The target was a PTS sugar transporter protein from Eubacteriales, possibly a single domain of it. The site lay where helices met a strand and its neighbouring loops, presenting both hydrophobic side chains and exposed backbone.

The target sequence: MREVYVNIGSVEKAKGLNGVLRKLEGDFDLVQGRATIDAKSFLGILSMDLSKSVKLIIHDSDSVDMTLLEEYMA

The starting nanobody: QLQLVETGGGLVKPGGSLRLSCVVSGFTSNAPLMAWVRQAPGKELEWVSSIRLDTGITYYEDSVKGRFTISTDNAKNTLYLQMSSLKPEDTAVYYCARLEVTGKLRIYWGQGTQVTVSS

Folding the sequences together gives this model.
Amino acid sequence: MREVYVNIGSVEKAKGLNGVLRKLEGDFDLVQGRATIDAKSFLGILSMDLSKSVKLIIHDSDSVDMTLLEEYMA
Amino acid sequence: QLQLVETGGGLVKPGGSLRLSCVVSGFTSNAPLMAWVRQAPGKELEWVSSIRLDTGITYYEDSVKGRFTISTDNAKNTLYLQMSSLKPEDTAVYYCARLEVTGKLRIYWGQGTQVTVSS
């Protein structure tokens, strides 16, 4: 399990991040305050405050190519 | 019980307009977001538009931007989708969705309303 912070900031970046994660196997959560959402849910991503960074939890981190996420890293 | 009921669908020619309504009853809490999502026959659900209920900020899928307008009427507990310049590609069942976050995300769906755009 690995935790990283991401900057989303816009619908365009939300689509990008969601698209990358939906192609990967495993579970991905976004956490902001008390909210936890499945990052494969595009509507879920939009429910958060995108003006602030968001914590991404990668549950099966050994199987994930982290270079795919570099453009979203805070 | 939270219920969402969509109305306003129908058969319309290309270039036409429709206004979808979604009446929400049985509020349990404030939700951060409401949305319209559609499903064409044999296709996956496709997000169309959403509105943040706390700020009024609206979002649109690129293919509907400039043609569709999402809005709310809080006095009537109603979400709207004004659709203009309709295309055959807009043919789908349109669902109203309400997102609530009390820890985990919960999505409440309506039953859907059929929109058919055909000459």

Residues are numbered sequentially along each chain, not by an antibody scheme. Every structure and binding effect here came from computation rather than measurement.

At the start, the binder's framework residue Trp47 lay against a hydrophobic patch formed by target Val11, Phe42, Leu43 and Leu46. Around it, binder Leu33 in CDR1 met target Leu46, Tyr59 in CDR2 met target Val11, and Leu99 in CDR3 met target Leu43. Further along CDR3, Val101 and Leu105 rested on the target strand at Ala35 and Ile37, while Gly103 made a backbone-to-backbone hydrogen bond with target Thr36. Binder Arg52 hydrogen-bonded to the backbone of target Ser47 and Met48, and binder Glu61 formed a salt bridge with target Lys15. Each round changed the best design so far, the incumbent.

## Round 1: V101L, G103M

The opening changes, V101L and G103M in CDR3, ranked higher than the start and were kept. Binder Val101 had rested only on target Ala35, whereas the longer leucine also reached target Ser47 and Met48. Binder Met103 kept glycine's hydrogen bond to target Thr36, a bond that uses only backbone atoms. Elsewhere, binder Ile107 and Trp109 settled against target Leu43, while Leu105 eased off target Ile37. Broader hydrophobic coverage may explain the gain, though neither change was tested alone.

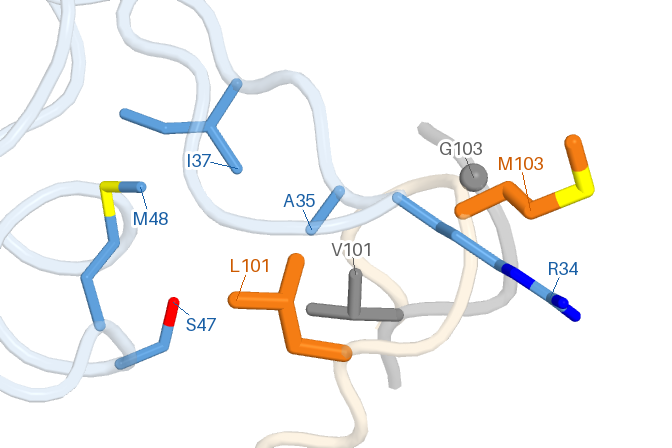
V101L and G103M beside target Arg34, Ala35, Ile37, Ser47 and Met48, with old side chains gray, new ones orange and target residues blue. Throughout, dashed lines are the polar contacts of just the one model drawn; a bond that most other predictions lack is treated as absent in the text.

## Round 2: R52G, Y59F, I107L

Together, R52G, Y59F and I107L were predicted to weaken binding sharply. In the incumbent, Arg52 bonded to the backbone of target Met48, Tyr59 lay on target Val11, and Ile107 on target Leu43. The variant could not be placed reliably. Glycine has no side chain to replace arginine's hydrogen bond, which made it a natural suspect, but the milder changes could have contributed.

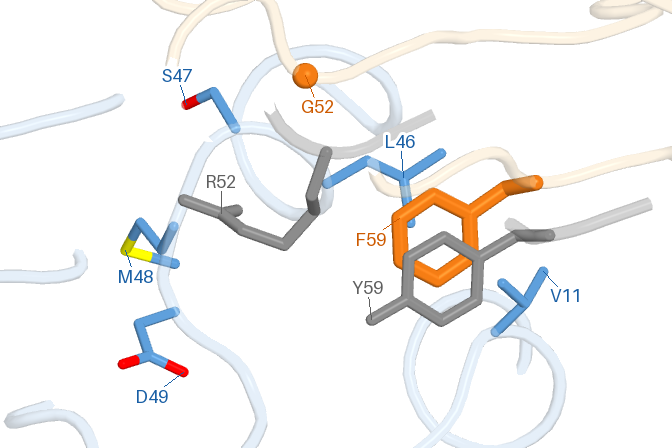
R52G and Y59F near target Val11, Leu46, Ser47 and Met48.

## Round 3: L101H, M103V

With L101H and M103V, the nanobody was less likely to bind, by the model. Its pose was uncertain, so only the old contacts offered clues. Polar histidine may have been a poor substitute for leucine against target Ala35, Ser47 and Met48. Valine, which branches next to the backbone, might also have strained the bond from binder position 103 to target Thr36.

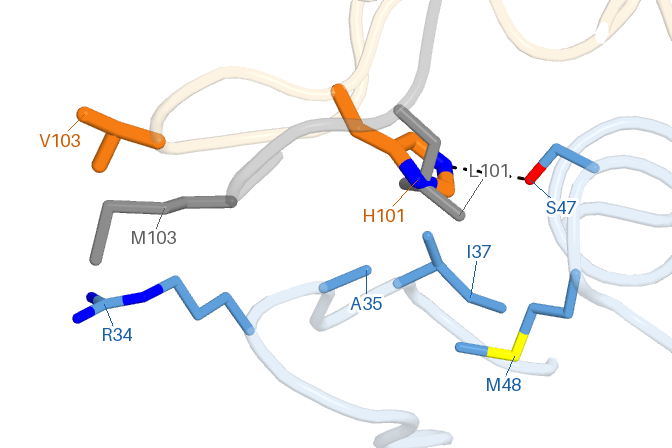
L101H and M103V with target Arg34, Ala35, Ser47 and Met48.

## Round 4: K104R

K104R ranked about level with the incumbent and was not adopted. The binder's lysine had only grazed target Thr36, and arginine did the same. Exchanging one long, positive side chain for another at the rim of the interface apparently mattered little.

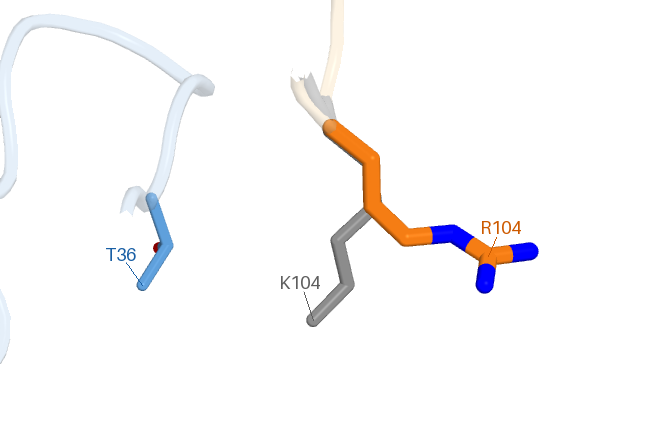
K104R next to target Thr36.

## Round 5: L101D

On its own, L101D ranked lower. It replaced the leucine lying on target Ala35, Ser47 and Met48 with a short, charged side chain, and no dependable pose emerged. Taking a carboxylate out of water is costly without a compensating partner, so this largely nonpolar spot probably suited leucine better.

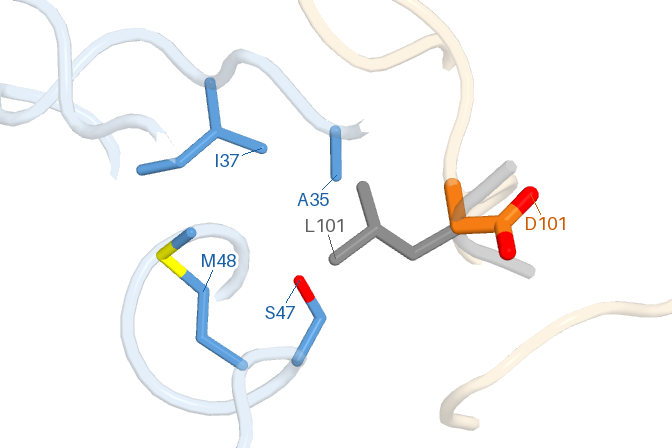
L101D among target Ala35, Ile37, Ser47 and Met48.

## Round 6: L33V, L105D

Weaker binding was predicted for L33V with L105D. Binder Leu33 had pressed against target Leu46 and Ser47, while binder Leu105 brushed a surface including target Ile37, Leu43 and Gly44. The new contacts were unresolved. Valine's shorter reach and aspartate's charge beside hydrophobic groups were both plausible costs.

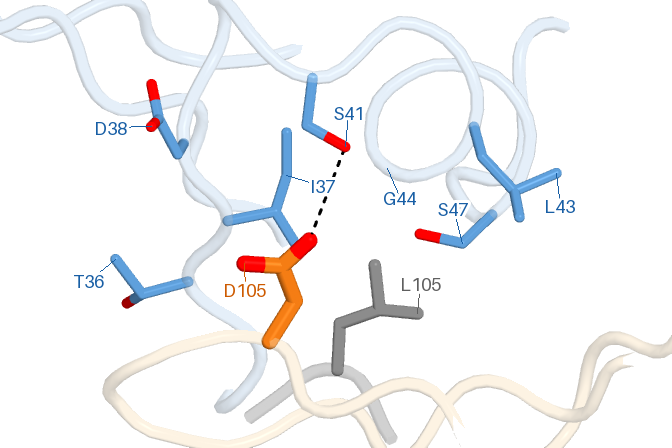
L105D facing target Ile37, Asp38, Ser41, Leu43 and Gly44.

## Round 7: Y59E, T102G

Y59E and T102G made the design more likely to bind, by the model, and it became the incumbent. Binder Glu59 still lay against target Val11, as glutamate's carbon stem allows, and Gly102 skimmed target Arg34 and Ala35 much as threonine had. The new contacts appeared elsewhere: binder Glu44 formed a salt bridge with target Arg22, and binder Arg52 gained a hydrogen bond to the backbone of target Leu46. That suggested a subtle reseating of the nanobody, which either change could have caused.

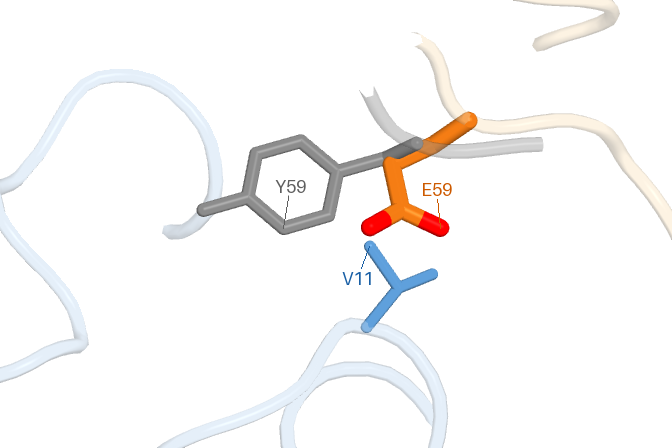
Y59E beside target Val11.

## Round 8: E59V, L105W

The pair E59V and L105W ranked far lower. No trustworthy pose showed whether valine preserved the contact with target Val11. Binder Leu105 had sat lightly between the target's strand and helix, and that space may have been too tight for tryptophan, although the loss of binder Glu59 could also have mattered.

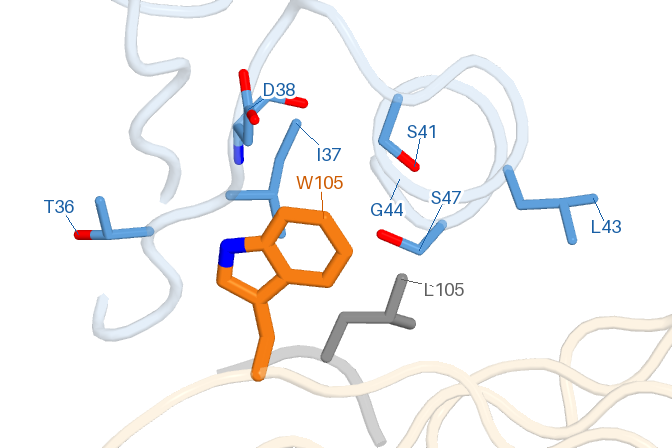
L105W with target Thr36, Ile37, Ser41, Leu43 and Gly44.

## Round 9: S50R

S50R, in CDR2, was predicted to weaken binding greatly. The small serine had only just reached target Leu46, and the arginine variant had no clear placement. A long, charged side chain probably crowded the hydrophobic patch. A residue that makes little contact does not necessarily have room to grow.

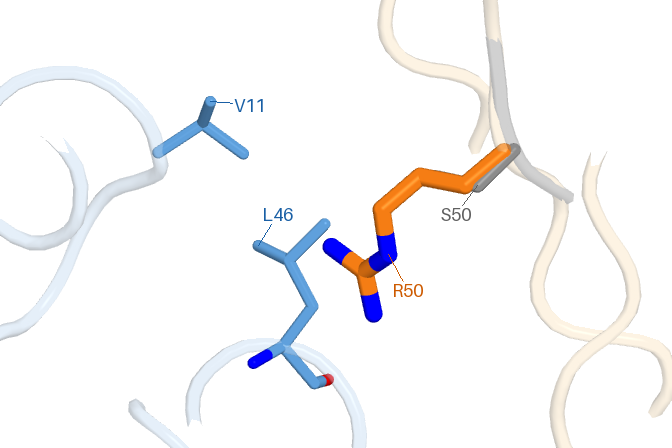
S50R near target Val11 and Leu46, with the variant laid onto the earlier design's pose.

## Round 10: L105M

By the model, L105M left the nanobody less likely to bind. Methionine turned leucine's glancing touch on target Ile37 into closer packing. However, binder Glu44 lost its salt bridge to target Arg22, Trp47 came off target Leu43, and Leu101 came off target Ser47. The local gain seemed to come at the expense of the wider fit.

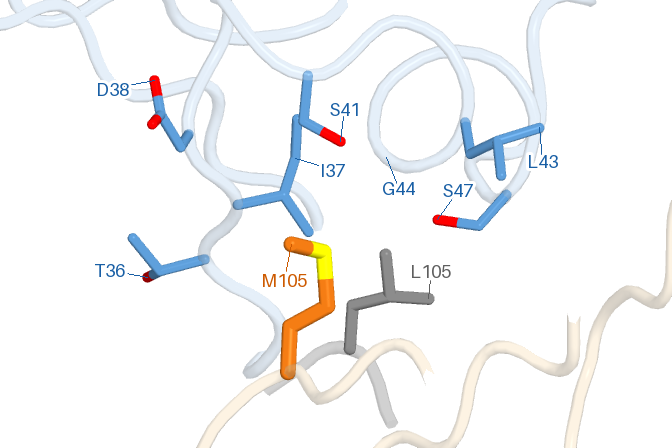
L105M alongside target Ile37, Leu43, Gly44 and Ser47.

## Round 11: E59M, L99W, G102A

Combining E59M, L99W and G102A gave a much lower rank, and the pose was in doubt. Binder Leu99 had sat directly on target Leu43, where a bulky indole ring may not have fitted. The design also gave up the glutamate by target Val11 and the flexible glycine by target Arg34 and Ala35, so the cause could not be isolated.

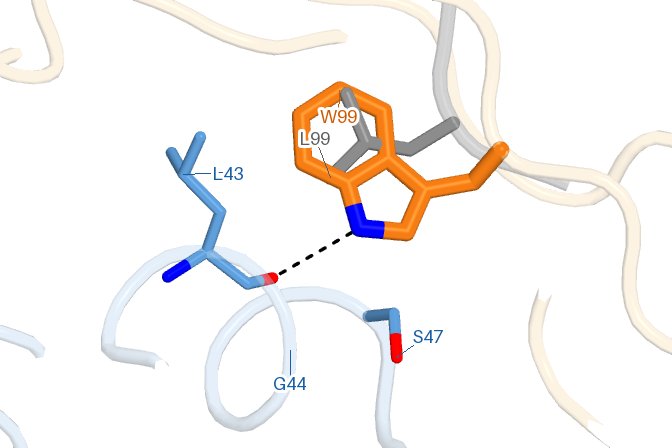
L99W near target Leu43, Gly44 and Ser47.

## Round 12: P32V

P32V, in CDR1, was predicted to strengthen binding and was carried forward. Proline had scarcely met target Ser47, whereas valine rested against it. Meanwhile, binder Val37 and Trp47 lost contact with target Leu43, and binder Leu101 with target Met48. The closer fit, or release from proline's backbone constraint, presumably outweighed those losses.

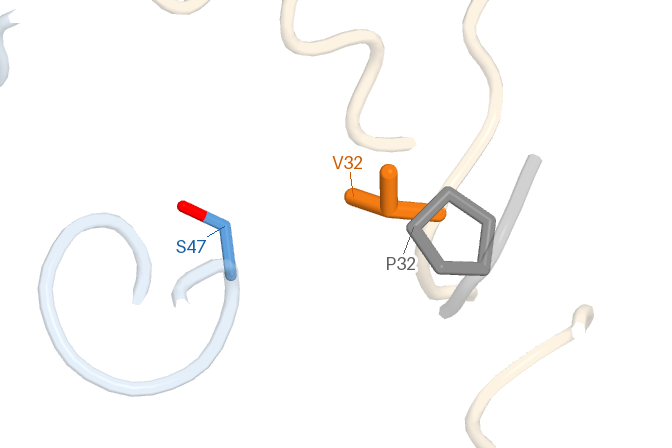
P32V beside target Ser47.

## Round 13: R52L, M103G

With R52L and M103G, binding became far less likely, by the model. The incumbent's Arg52 bonded to the backbone of target Leu46, Ser47 and Met48, which a leucine side chain cannot do. Its Met103 lay on target Arg34 while bonding to target Thr36, and glycine would remove that side chain and loosen the loop. Either loss could have mattered, but there was no reliable pose to inspect.

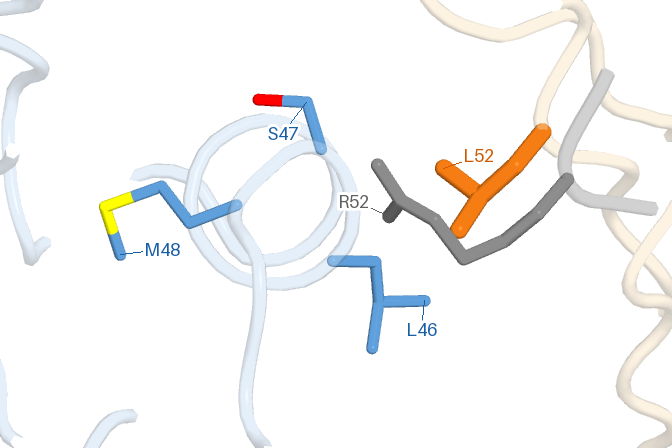
R52L opposite target Leu46, Ser47 and Met48.

## Round 14: L101I

L101I ranked far below the incumbent. Isoleucine retained leucine's contacts with target Ala35 and Ser47, and binder Leu105 even gained one with target Ile37. But binder Met103 lost both its packing against target Arg34 and its backbone bond to target Thr36. Isoleucine, like the original valine, branches close to the backbone, and that shape may have pulled CDR3 out of line with the target strand.

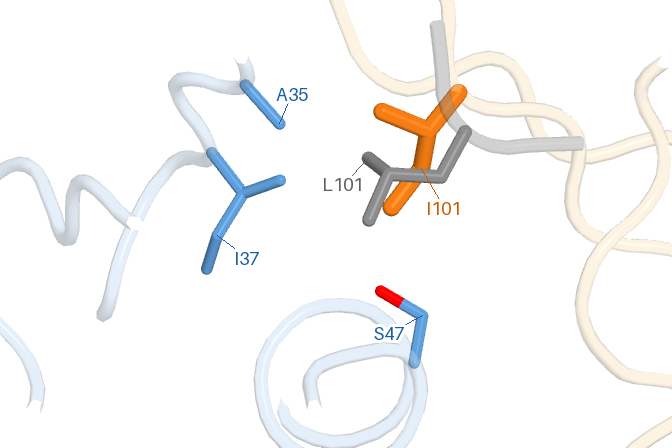
L101I with target Ala35, Ile37 and Ser47.

## Round 15: L33V, L99V

Shortening two leucines, through L33V and L99V, brought a large predicted weakening of binding. Binder Val33 now only grazed target Leu46, and Val99 held on to target Leu43 but no longer reached target Ser47. Binder Met103 also left target Arg34. New packing by binder Leu105 on target Ile37 and Gly44 did not compensate, suggesting that leucine's reach mattered at one or both shortened positions.

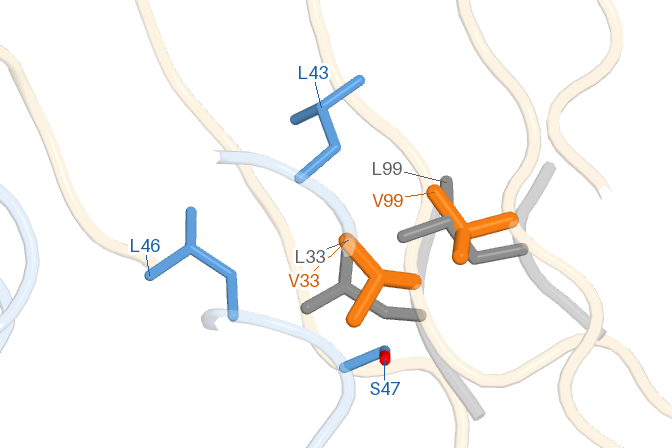
L99V and L33V around target Leu43, Leu46 and Ser47.

## Round 16: D54S, K104R, R106H

The design with D54S, K104R and R106H ranked higher and took over as incumbent. Binder Arg104 now lay against target Thr36, which lysine had merely brushed. Binder positions 54 and 106 had no lasting target contact before or after. Since K104R alone had been neutral in an earlier design, the contacts did not settle whether the gain came from arginine in its new setting or indirectly from its companions.

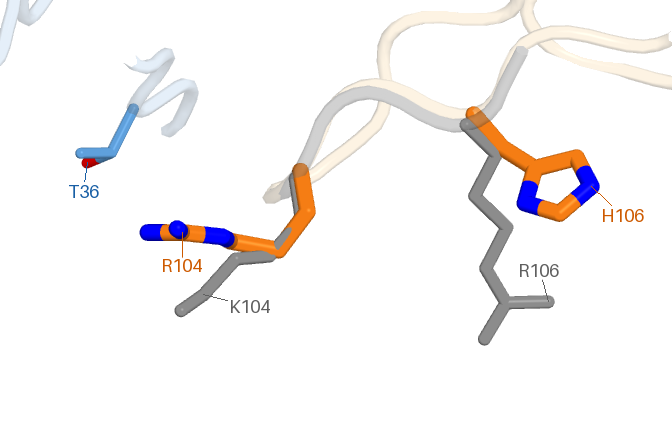
K104R and R106H, shown with target Thr36.

## Round 17: S50I, L105I

S50I with L105I was much less likely to bind, by the model, and could not be positioned with confidence. Both original residues had made only light contact, Ser50 with target Leu46 and Leu105 with the surface around target Ile37 and Gly44. Isoleucine added bulk at the first position and moved the branch point at the second. Given the earlier rounds, shape may have mattered more here than hydrophobicity alone.

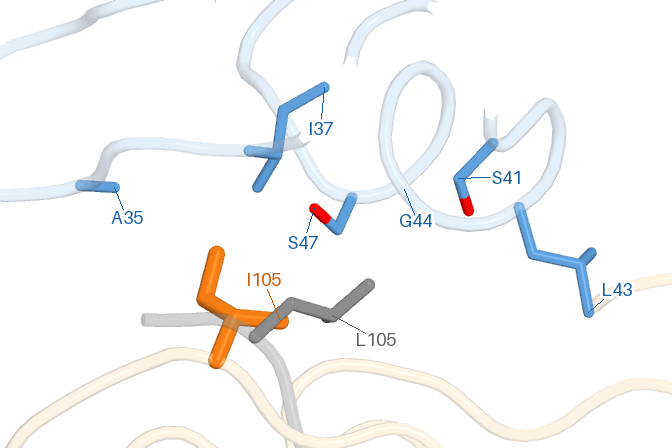
L105I near target Ala35, Ile37, Leu43 and Gly44.

## Round 18: R52L, E59Y, G102R

A far lower rank followed R52L, E59Y and G102R. Binder Leu52 touched target Ser47 but gave up arginine's hydrogen bonds to the backbone of target Leu46 and Met48. Binder Tyr59 still met target Val11, while Arg102 found no stable partner. Although binder Leu33 and Leu105 gained packing, binder Leu99 and Leu101 left target Ser47, and Met103 lost its bond to target Thr36. Extra nonpolar contact apparently could not make up for these losses.

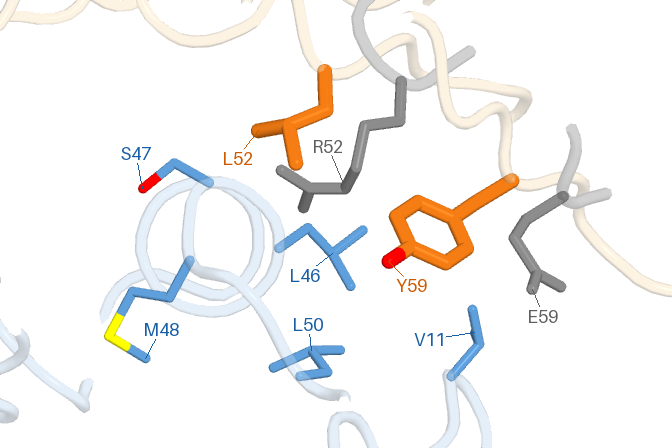
R52L and E59Y with target Val11, Leu46, Ser47 and Met48.

## Round 19: R52D, L101Y

R52D and L101Y were predicted to weaken binding severely, and no convincing pose was found. Aspartate cannot donate hydrogen bonds as binder Arg52 had to the backbone of target Leu46 and Met48. Tyrosine may also have been too large for leucine's place on target Ala35, Ser47 and Met48.

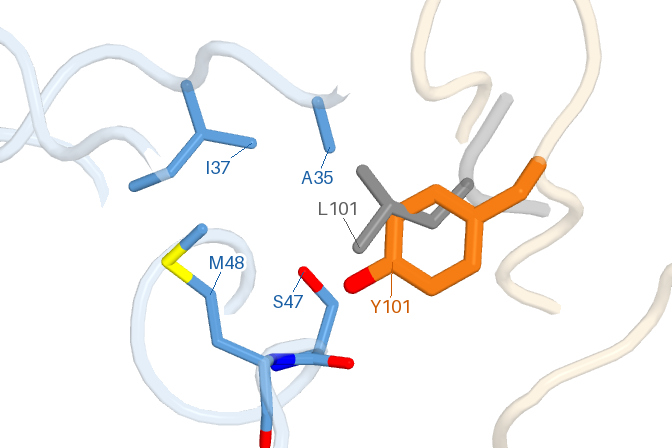
L101Y near target Ala35, Ile37, Ser47 and Met48, with the variant laid onto the earlier design's pose.

## What the predictions favored

The best design came from round 16 and ranked far above the start, with a confidently predicted interface. It carried P32V, D54S, Y59E, V101L, T102G, G103M, K104R and R106H.

Its sequence: QLQLVETGGGLVKPGGSLRLSCVVSGFTSNAVLMAWVRQAPGKELEWVSSIRLSTGITEYEDSVKGRFTISTDNAKNTLYLQMSSLKPEDTAVYYCARLELGMRLHIYWGQGTQVTVSS

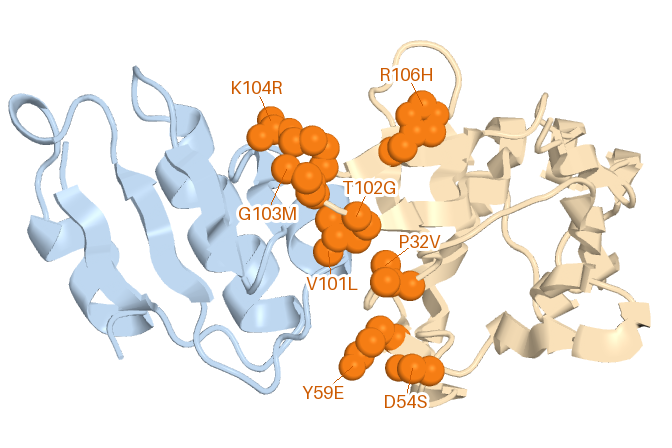
The whole final complex, with the target pale blue, the binder pale orange and side chains that differ from the start as orange spheres.

The predictions favored close hydrophobic cover of the target's helices. Binder Trp47 lay on target Val11, Phe42 and Leu46, binder Leu99, Ile107 and Trp109 gathered on target Leu43, and binder Val32 met target Ser47. Against target Ala35, Ser47 and Met48, binder position 101 did best with leucine, and even its isomer was a poor replacement.

They also favored hydrogen bonds to the target's exposed backbone, from the side chain of binder Arg52 to target Leu46 and Met48, and from the main chain of binder Met103 to target Thr36. Binder Glu59 on target Val11 and Arg104 on target Thr36 belonged to higher-ranking combinations, without being shown to help alone. The salt bridge from binder Glu61 to target Lys15 remained, while binder Asp62 sat near target Glu12, a possible repulsion that went untested.

The changes to avoid in the binder, by these predictions, were replacing Arg52, enlarging Ser50, resizing Leu99, shortening Leu33, and altering the charge or shape of Leu101 or Leu105, though several were tried only in combination. Overall, the modelled target favored side chains that fitted its nonpolar surface while leaving the backbone hydrogen bonds in place.